The binder covers a mostly helical patch of a bacterial DUF3240 family protein. Lysines crowd one side of the patch, while the other mixes small hydrophobic side chains with glutamates and glutamines.

Target sequence: MKFLIITSVKEHEKDVLNLFKKAKITAFSDVDINGFKTNSAENLIDNWFSNSTDKIRSTLFFTFTEKEKIAVLLEAFKQFNQQKNLINPLRAIVLDVAQFI

The binder is a nanobody of 120 residues, with three binding loops called CDR1, CDR2 and CDR3. Residues are numbered straight along each chain, without an antibody numbering scheme.

Starting sequence: EVQLVESGGGLVQAGGSLRLSCAASGFISDDDFAYWYRQAPGKEREWVAAIFGRSTAFYADSVKGRFTISRDNSKNTVYLQMNSLKPEDTAVYYCNVDYDDDDGGTYDYWGQGTQVTVSS

Co-folded model of the target and the binder:
Amino acid sequence: MKFLIITSVKEHEKDVLNLFKKAKITAFSDVDINGFKTNSAENLIDNWFSNSTDKIRSTLFFTFTEKEKIAVLLEAFKQFNQQKNLINPLRAIVLDVAQFI
Amino acid sequence: EVQLVESGGGLVQAGGSLRLSCAASGFISDDDFAYWYRQAPGKEREWVAAIFGRSTAFYADSVKGRFTISRDNSKNTVYLQMNSLKPEDTAVYYCNVDYDDDDGGTYDYWGQGTQVTVSS
């Protein structure tokens, strides 16, 4: 069991949903967030931790799934970022789950 | 509408090999995932393998090292090479391709399955 967090700018929200479908993710949650960025230009994670005046409307998605679906999803996100040459790429974070109910 | 037809199943001795084919009536692009699943009697359908792009392949732990998924886009065909078969590989094998239809078309296509039986 893994915990997957993905962030995307709002413009790519539908694309993330499509990639979830392709990877057979049938249950997930999302929340609207604001990304903040300073002059560090290539890393979406910098947008999360910055006190910049540049605010980027974004969506955070999360799901619990198996490692096999994670591998499929990470490859799909990687190729999406490359195909679009994104200034604000999709970011994915995978965590181990120690316990769940 | 896309139709998928699996073939290549049959009866084989443990340790043997089979190659499954999944012929699609529509185009399979490098942006599509193709999957193999299997279902043994009385069990839920389980994932076996996936291929994305030209050759990026993913496998369930139970088949890793023994099965190889591949595709030939010129023939709209996905393959599953199964080596070192075990009796627990006995199942109906299904091909699945997930297409993006615009605005609410059908997104999931499944074949009817091909039976693989591995005798001990």
């Amino acid at each position: 069991m893994k915990f997957l967090i993905i962030t995307s700018v709002k413009e790519h929200e539908k694309d993330v949903l499509n990639l979830f479908k392709k990877a057979k993710i049938t249950a997930f949650s999302d929340v609207d967030i604001n990304g903040f960025k300073t002059n560090s230009a290539e890393n979406l994670i910098d947008n999360w931790f910055s006190n910049s005046t540049d605010k980027i409307r974004s969506t955070l998605f999360f799901t619990f799934t198996e490692k096999e679906k994670i591998a499929v999803l990470l490859e799909a996100f990687k190729q999406f970022n490359q195909q679009k040459n994104l200034i604000n790429p999709l970011r994915a974070i995978v965590l181990d789950v120690a316990q769940f109910i | 509408e896309v139709q998928l037809v699996e073939s290549g199943g049959g009866l084989v001795q443990a340790g043997g090999s089979l190659r499954l084919s999944c012929a699609a009536s529509g185009f399979i692009s490098d942006d599509d995932f193709a999957y193999w699943y299997r279902q043994a009697p009385g069990k839920e359908r389980e994932w076996v393998a996936a291929i994305f792009g030209r050759s990026t392949a993913f496998y369930a732990d139970s088949v890793k090292g023994r099965f190889t998924i591949s595709r030939d886009n010129s023939k709209n065909t996905v393959y599953l090479q199964m080596n070192s078969l075990k009796p627990e590989d006995t199942a109906v094998y299904y091909c699945n391709v997930d297409y993006d239809d615009d605005d609410g078309g059908t997104y999931d296509y499944w074949g009817q399955g091909t039976q693989v039986t591995v005798s001990s």

All structures and outcomes here are computed predictions, and none has been tested in an experiment. Each trial makes one or more changes to the best binder so far, called the template, and is judged against it.

## Trial 1: Y35G

Q: The starting binder has no reliable modelled pose, so its CDR1 residue Y35 has no contacts to describe. Where does the Y35G variant land relative to the template?

A: Below it, in the prediction. The pose stays uncertain, so no contact explains the drop.

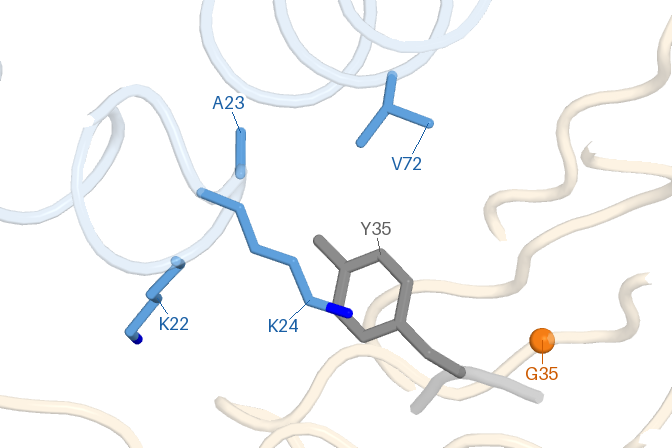
Y35G near target K22, A23, K24 and V72, with the old side chain gray, the new one orange and the target's residues blue. Here and below, any dashes link polar atoms that lie close in one sampled model; the text counts only contacts that most of the models share.

## Trial 2: F52I

Q: F52, in the binder's CDR2, also has no dependable contacts. Is F52I a help, a hindrance or neither?

A: A large predicted help, and this becomes the template. The binder now settles into a pose, with I52 against target V72, E75 and A76. A compact side chain that branches near the backbone probably fits this helix face better than an aromatic ring.

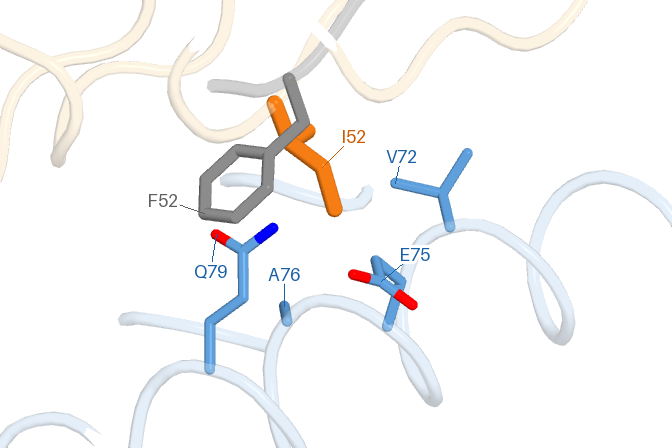
F52I beside target V72, E75, A76 and Q79.

## Trial 3: G105M

Q: G105, in CDR3, makes no lasting contact with the target. Does G105M damage the interface?

A: No, predicted binding holds, and the template stays. M105 only grazes target K14 and N18, and binder T106 gains a hydrogen bond to N18. The methionine probably buries too little surface to matter.

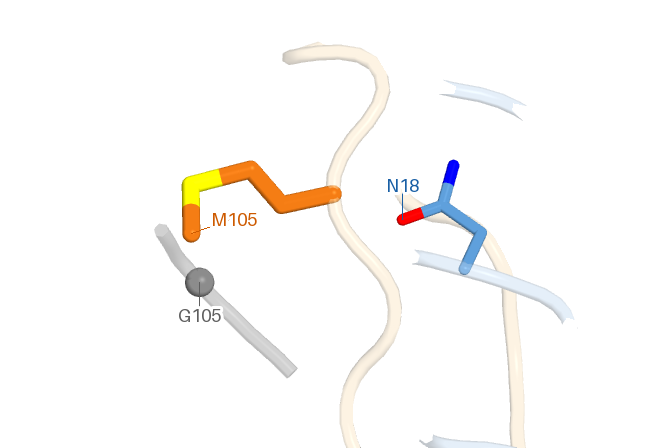
G105M near target N18, with the old binder laid onto the new pose.

## Trial 4: Y35H, T56L

Q: Binder Y35 hydrogen-bonds to the backbone of target K22 and rests on K24, while T56 lies against target E75. Do Y35H and T56L make the binder stickier?

A: No, it is predicted to be far less sticky. The model can no longer place it with confidence. Histidine has a shorter reach than tyrosine, and leucine offers a glutamate no polar partner, so either could be responsible.

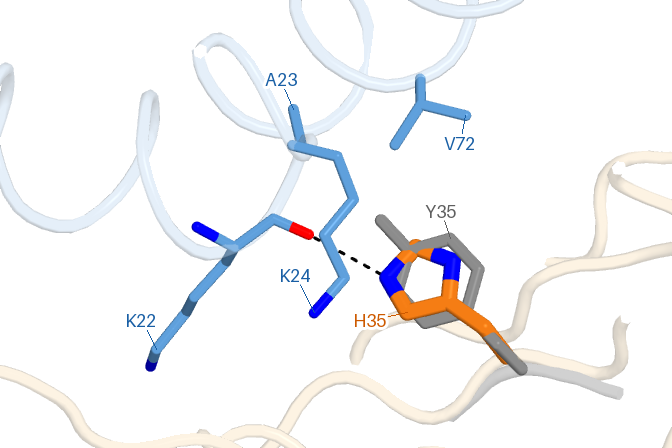
Y35H near target K22, A23, K24 and V72.

## Trial 5: F58L, N96G, G105D, T106K

Q: Binder F58 covers target A71, V72 and E75. N96 hydrogen-bonds to target K24, T106 bonds to and leans on target K21, and G105 is free. Is the variant with F58L, N96G, G105D and T106K worse at binding?

A: Yes, far worse in the model. L58 loses target E75, G96 and K106 hold nothing steadily, and D105 just brushes K21. Binder F33 also leaves target A23. The losses probably add up, and a new lysine seems ill suited to a lysine-rich surface.

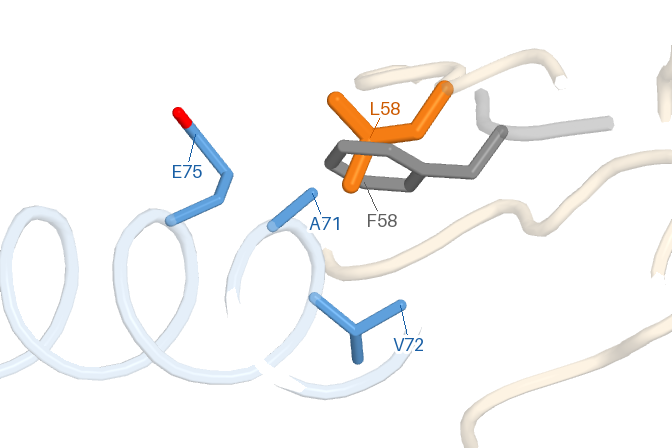
F58L beside target A71, V72 and E75.

## Trial 6: F33Y, Y35H, T56R, D98G

Q: Binder F33 nestles among target L19, K22, A23, V72 and A76. Y35 and D98 both meet target K22 and K24, with D98 salt-bridged to K24, and T56 touches E75. Are F33Y, Y35H, T56R and D98G likely to reinforce the interaction?

A: No, they are predicted to undermine it badly. H35 keeps the tyrosine's contacts and R56 gains a salt bridge to target E75, but Y33 retains only K22, G98 loses contact, and binder I52 leaves A76. A hydroxyl at 33 may be unwelcome in that largely hydrophobic spot, though it is not tested alone.

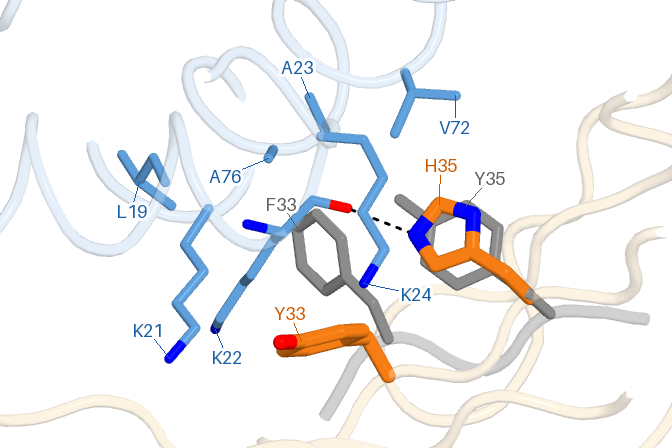
F33Y and Y35H among target L19, K21, K22, A23, K24, V72 and A76.

## Trial 7: D31N, D98Q

Q: Binder D31 hydrogen-bonds to target K22 through its own backbone. D98 rests on K22 and pairs with the charge of K24. Where do D31N and D98Q land relative to the template?

A: On par in the prediction, so neither is kept. N31 preserves the backbone bond, which needs no particular side chain. Q98 gives up the salt bridge but lies against both lysines, and binder Y37 reaches K24 too. That bridge appears dispensable.

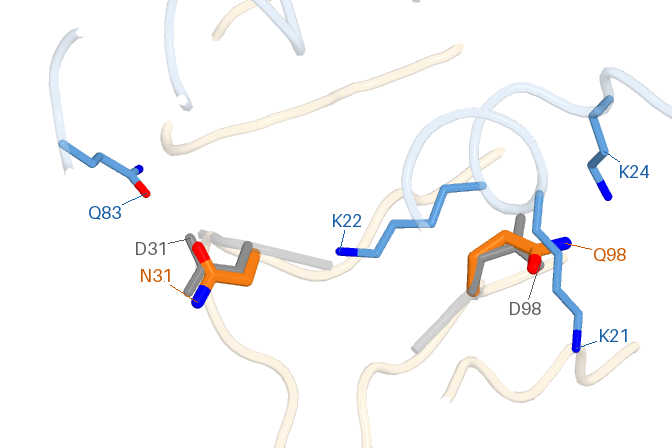
D98Q and D31N near target K21, K22, K24 and Q83.

## Trial 8: T56S, T106V

Q: Binder T56 sits against target E75, and T106 touches and hydrogen-bonds to target K21. What is the verdict on T56S with T106V?

A: A predicted help, and both join the template. S56 stays against target E75 and now hydrogen-bonds to it and to Q79. V106 packs against target N18, K21 and K22, with a backbone bond to K21. Serine may aim its hydroxyl more freely, and valine may suit the lysines' hydrocarbon stems, but their shares cannot be separated.

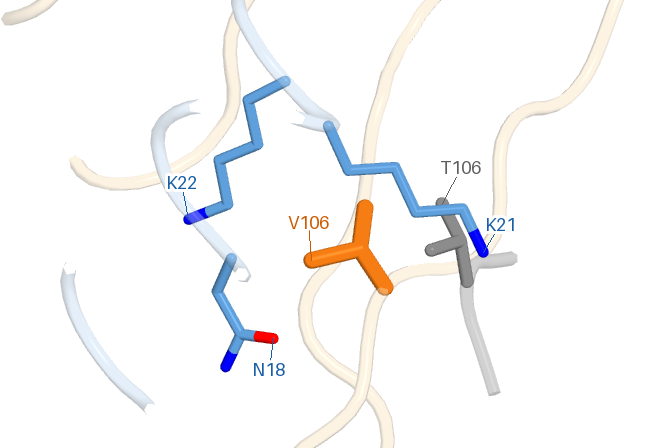
T106V beside target N18, K21 and K22.

## Trial 9: D102P, G105D

Q: Binder D102 has no lasting target contact, and G105 now skims target K14 and N18. Do D102P and G105D damage the interface?

A: No, binding is expected to hold, and the template stands. P102 remains out of contact. D105 forms a salt bridge with target K14, while binder V106 loses its backbone bond to K21, so gain and loss may cancel.

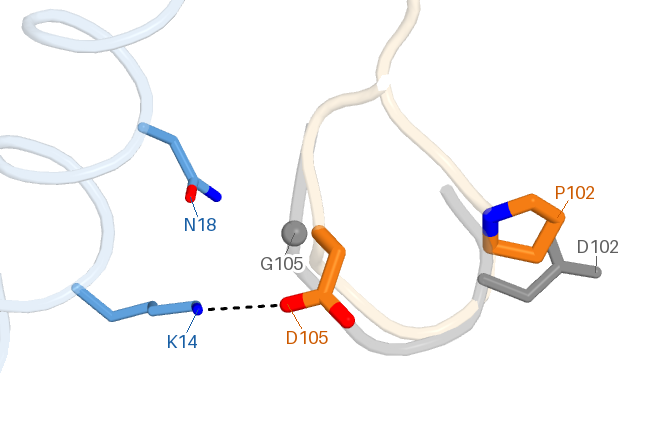
G105D and D102P, shown with target K14 and N18.

## Trial 10: S29F, D30N, D98A, G105D

Q: Binder S29 and D30 have no stable contacts, D98 meets target K22 and K24, and G105 skims K14 and N18. Do S29F, D30N, D98A and G105D make the binder stickier?

A: No, it is modelled as about equally sticky, and none is kept. F29 and N30 find no partner, A98 keeps only target K22, and D105 grazes K14. Binder D100 gains contact with K22 as V106 loses its backbone bond to K21. Again, charge at 98 seems optional.

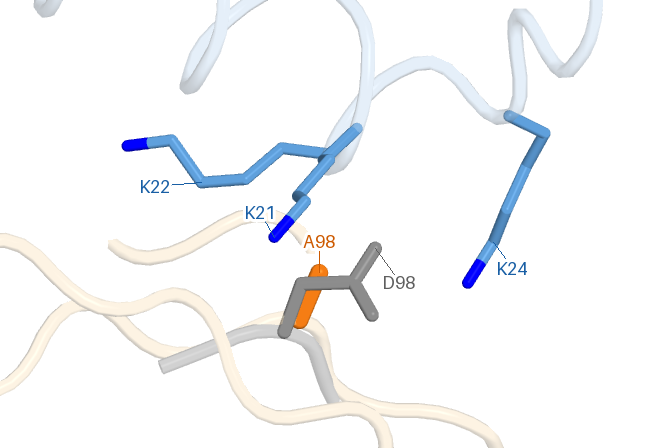
D98A near target K21, K22 and K24.

## Trial 11: G105D

Q: Binder G105 lies at the fringe of target K14 and N18. Is G105D by itself worse at binding than the template?

A: No, it is predicted to be equivalent, and the template is unchanged. D105 only brushes target N18. The bridge to K14 does not recur, which suggests a loose, exposed position.

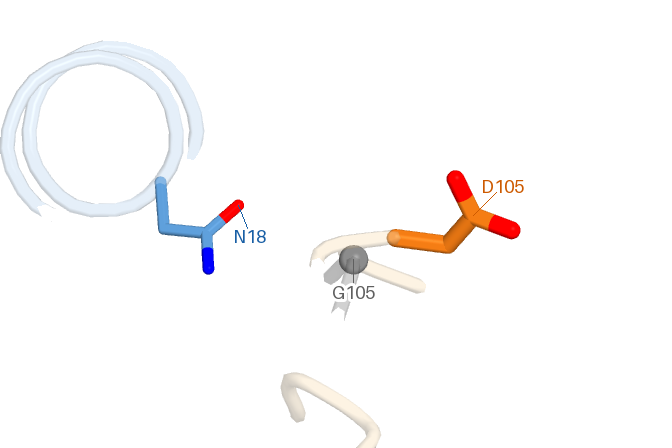
G105D near target N18.

## Trial 12: F33Y, I52K

Q: Binder F33 touches target L19, K22, A23, V72 and A76, and I52 touches V72, E75 and A76. Are F33Y and I52K likely to reinforce the interaction?

A: No, the model has them undermining it severely, leaving no trustworthy pose. Lysine could in principle pair with target E75, but a charge and a hydroxyl together probably cost too much to bury against V72 and A76.

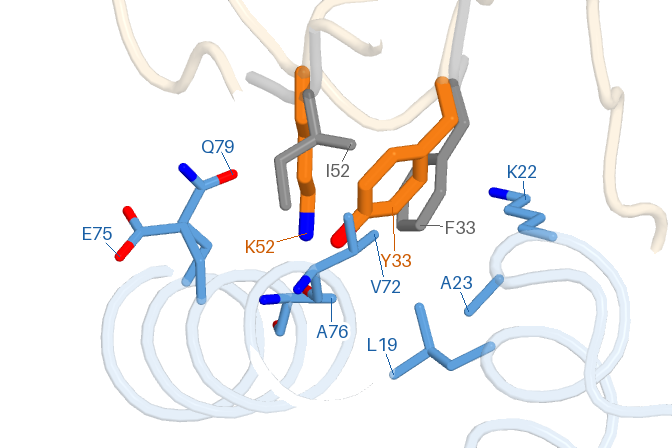
F33Y and I52K laid onto the earlier design's pose, with target L19, K22, A23, V72, E75, A76 and Q79.

## Trial 13: I52V, S56R, D98E, G104L

Q: Binder I52 covers target V72, E75 and A76, and S56 bonds to E75 and Q79. D98 meets target K22 and K24, and the backbone of G104 bonds to N18. Where do I52V, S56R, D98E and G104L land?

A: Level with the template in the prediction, so it stays. V52 keeps the isoleucine's contacts and adds a backbone bond to target Q79. R56 bridges to E75 and E98 to K24, and binder D100 reaches K22. Against that, L104 loses N18 and binder F33 leaves L19 and A23. Valine, branched like isoleucine, appears acceptable at 52.

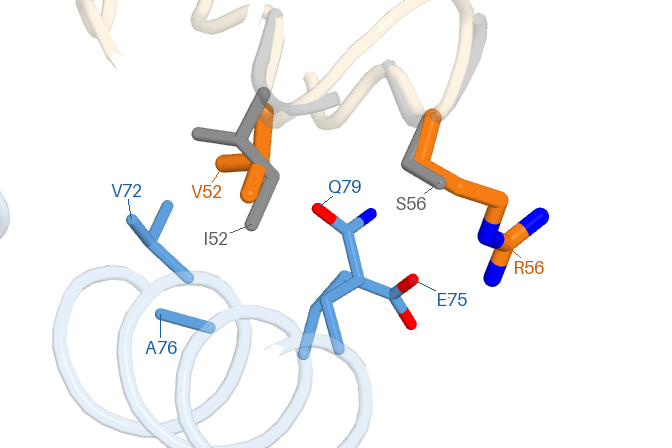
I52V and S56R beside target V72, E75, A76 and Q79.

## Trial 14: I28L, A34L, D98V, G105D

Q: Binder I28 and A34 have no steady hold on the target. D98 rests on target K22 and bridges to K24, and G105 skims K14 and N18. Are I28L, A34L, D98V and G105D a help, a hindrance or neither?

A: A predicted help, and all four enter the template. L28, L34 and D105 make no lasting contact, and V98 keeps only target K22. Binder D100 gains a hydrogen bond to N18, while V106 loses K22 and its backbone bond to K21. These contacts do not explain the gain well. G105D was neutral alone, and the others may act by reshaping the loops.

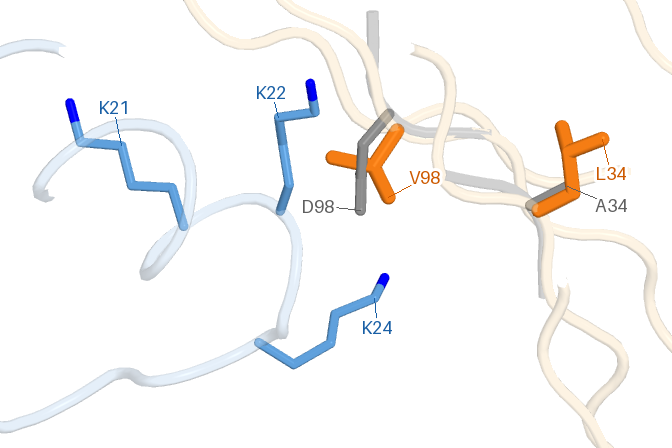
D98V and A34L, shown with target K21, K22 and K24.

## Trial 15: D31N, S56L, D100E, D108P

Q: The backbone of binder D31 bonds to target K22, and S56 bonds to E75 and Q79. D100 bonds to target N18 and bridges to K22, and D108 bridges to K24. Do D31N, S56L, D100E and D108P damage the interface?

A: Yes, predicted binding suffers greatly. N31 and E100 preserve their bonds, but L56 hardly reaches target E75 and Q79, and P108 loses K24. Binder V106 regains K22, while F33 leaves L19. The polar links lost at 56 and 108 are the likeliest causes.

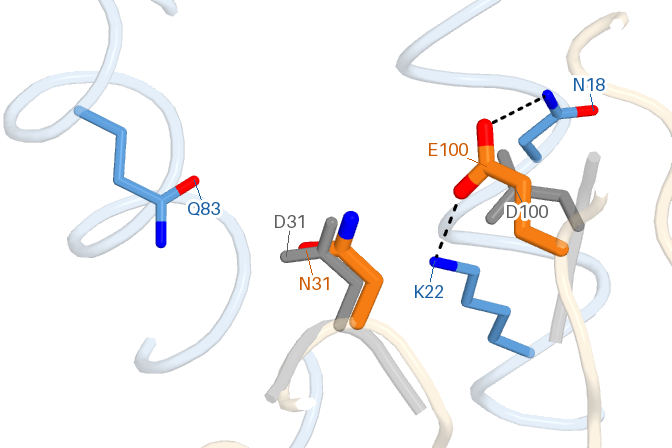
D100E and D31N near target N18, K22 and Q83.

## Trial 16: Y35W, I52L

Q: Binder Y35 bonds to the backbone of target K22 and rests on K24, and I52 covers V72, E75 and A76. Do Y35W and I52L make the binder stickier?

A: No, far less sticky in the model. L52 touches the same residues, while W35 meets target A23, K24 and V72 but loses the backbone bond. Binder D31 and Y37 pick up target Q83 and K24, yet F33 loses V72, S56 loses its bond to Q79, and D61 loses a salt bridge to K67. Tryptophan's bulk may shift the binder, though leucine's different branching could also matter.

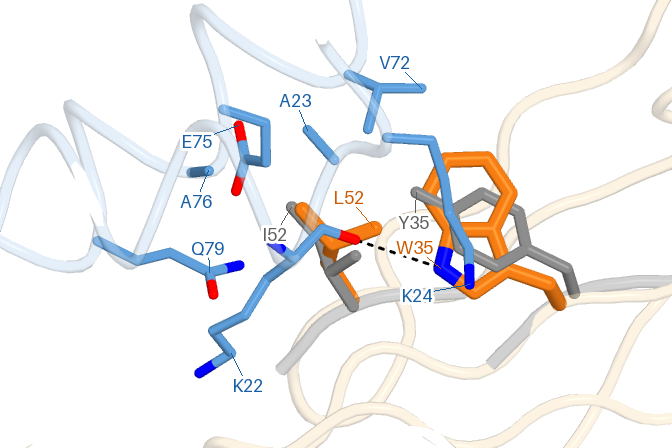
I52L and Y35W among target K22, A23, K24, V72, E75, A76 and Q79.

## Trial 17: I52W

Q: Binder I52 sits on target V72, E75 and A76. Is the I52W variant worse at binding than the template?

A: Yes, it is predicted to be far worse. W52 keeps target A76 and reaches Q79 but leaves V72 and E75. Binder F33 loses L19, and the hydrogen bonds from S56 to Q79 and D100 to N18 disappear. Like the original phenylalanine, the ring is probably too bulky here.

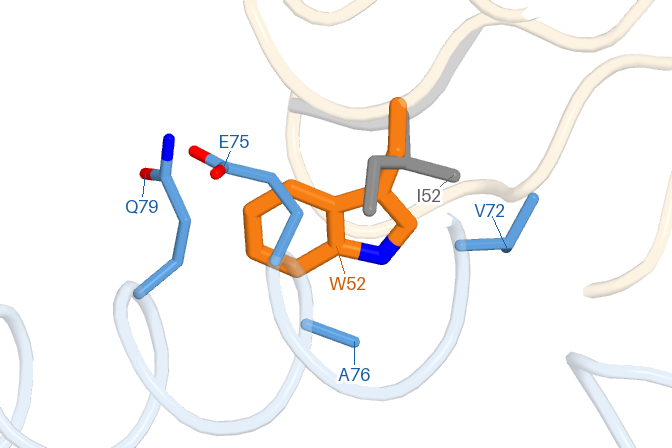
I52W beside target V72, E75, A76 and Q79.

## What this target wants

The best design comes from trial 14 and carries I28L, A34L, F52I, T56S, D98V, G105D and T106V. It is predicted to bind far better than the start, with a confidently modelled interface.

Final sequence: EVQLVESGGGLVQAGGSLRLSCAASGFLSDDDFLYWYRQAPGKEREWVAAIIGRSSAFYADSVKGRFTISRDNSKNTVYLQMNSLKPEDTAVYYCNVVYDDDDGDVYDYWGQGTQVTVSS

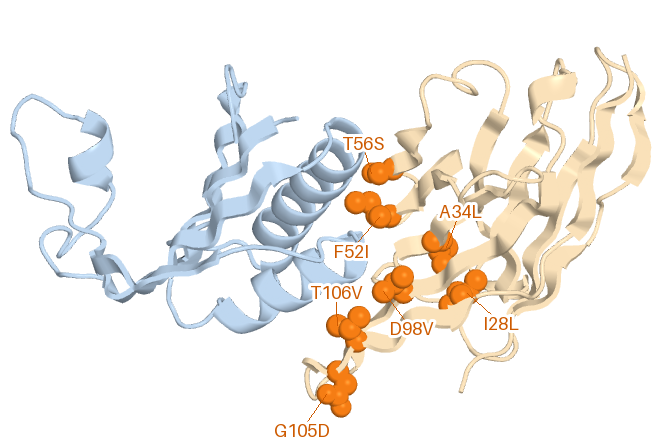
The final complex, with the target pale blue, the binder pale orange and side chains that differ from the start as orange spheres.

The predictions favor a snug hydrophobic center around target V72 and A76, supplied by binder F33, I52 and F58. Position 52 has the clearest evidence: it wants isoleucine, and valine seems tolerated. Alongside, they favor tyrosine at 35 to reach the backbone of target K22, and a polar residue at 56, such as serine, for target E75 and Q79. In the framework, binder W47 rests on target E68 and D61 pairs with K67, although D61 also lies near the like charge of E68.

On the lysine-rich side, the favored design mixes polar links with packing. Binder D100 and D108 pair with target K22 and K24, N96 bonds to K24, and the backbones of D31 and G104 bond to K22 and N18. V98 and V106 lie against the lysines. Charge at binder 98 seems unnecessary, and position 105 appears fairly indifferent.

Above all, the predictions argue against phenylalanine or tryptophan at binder position 52. On weaker evidence, mostly from combined changes, they also discourage lysine or leucine there, tyrosine at 33, replacing Y35, leucine at 56, and stripping away the contacts of F58, N96 or D108.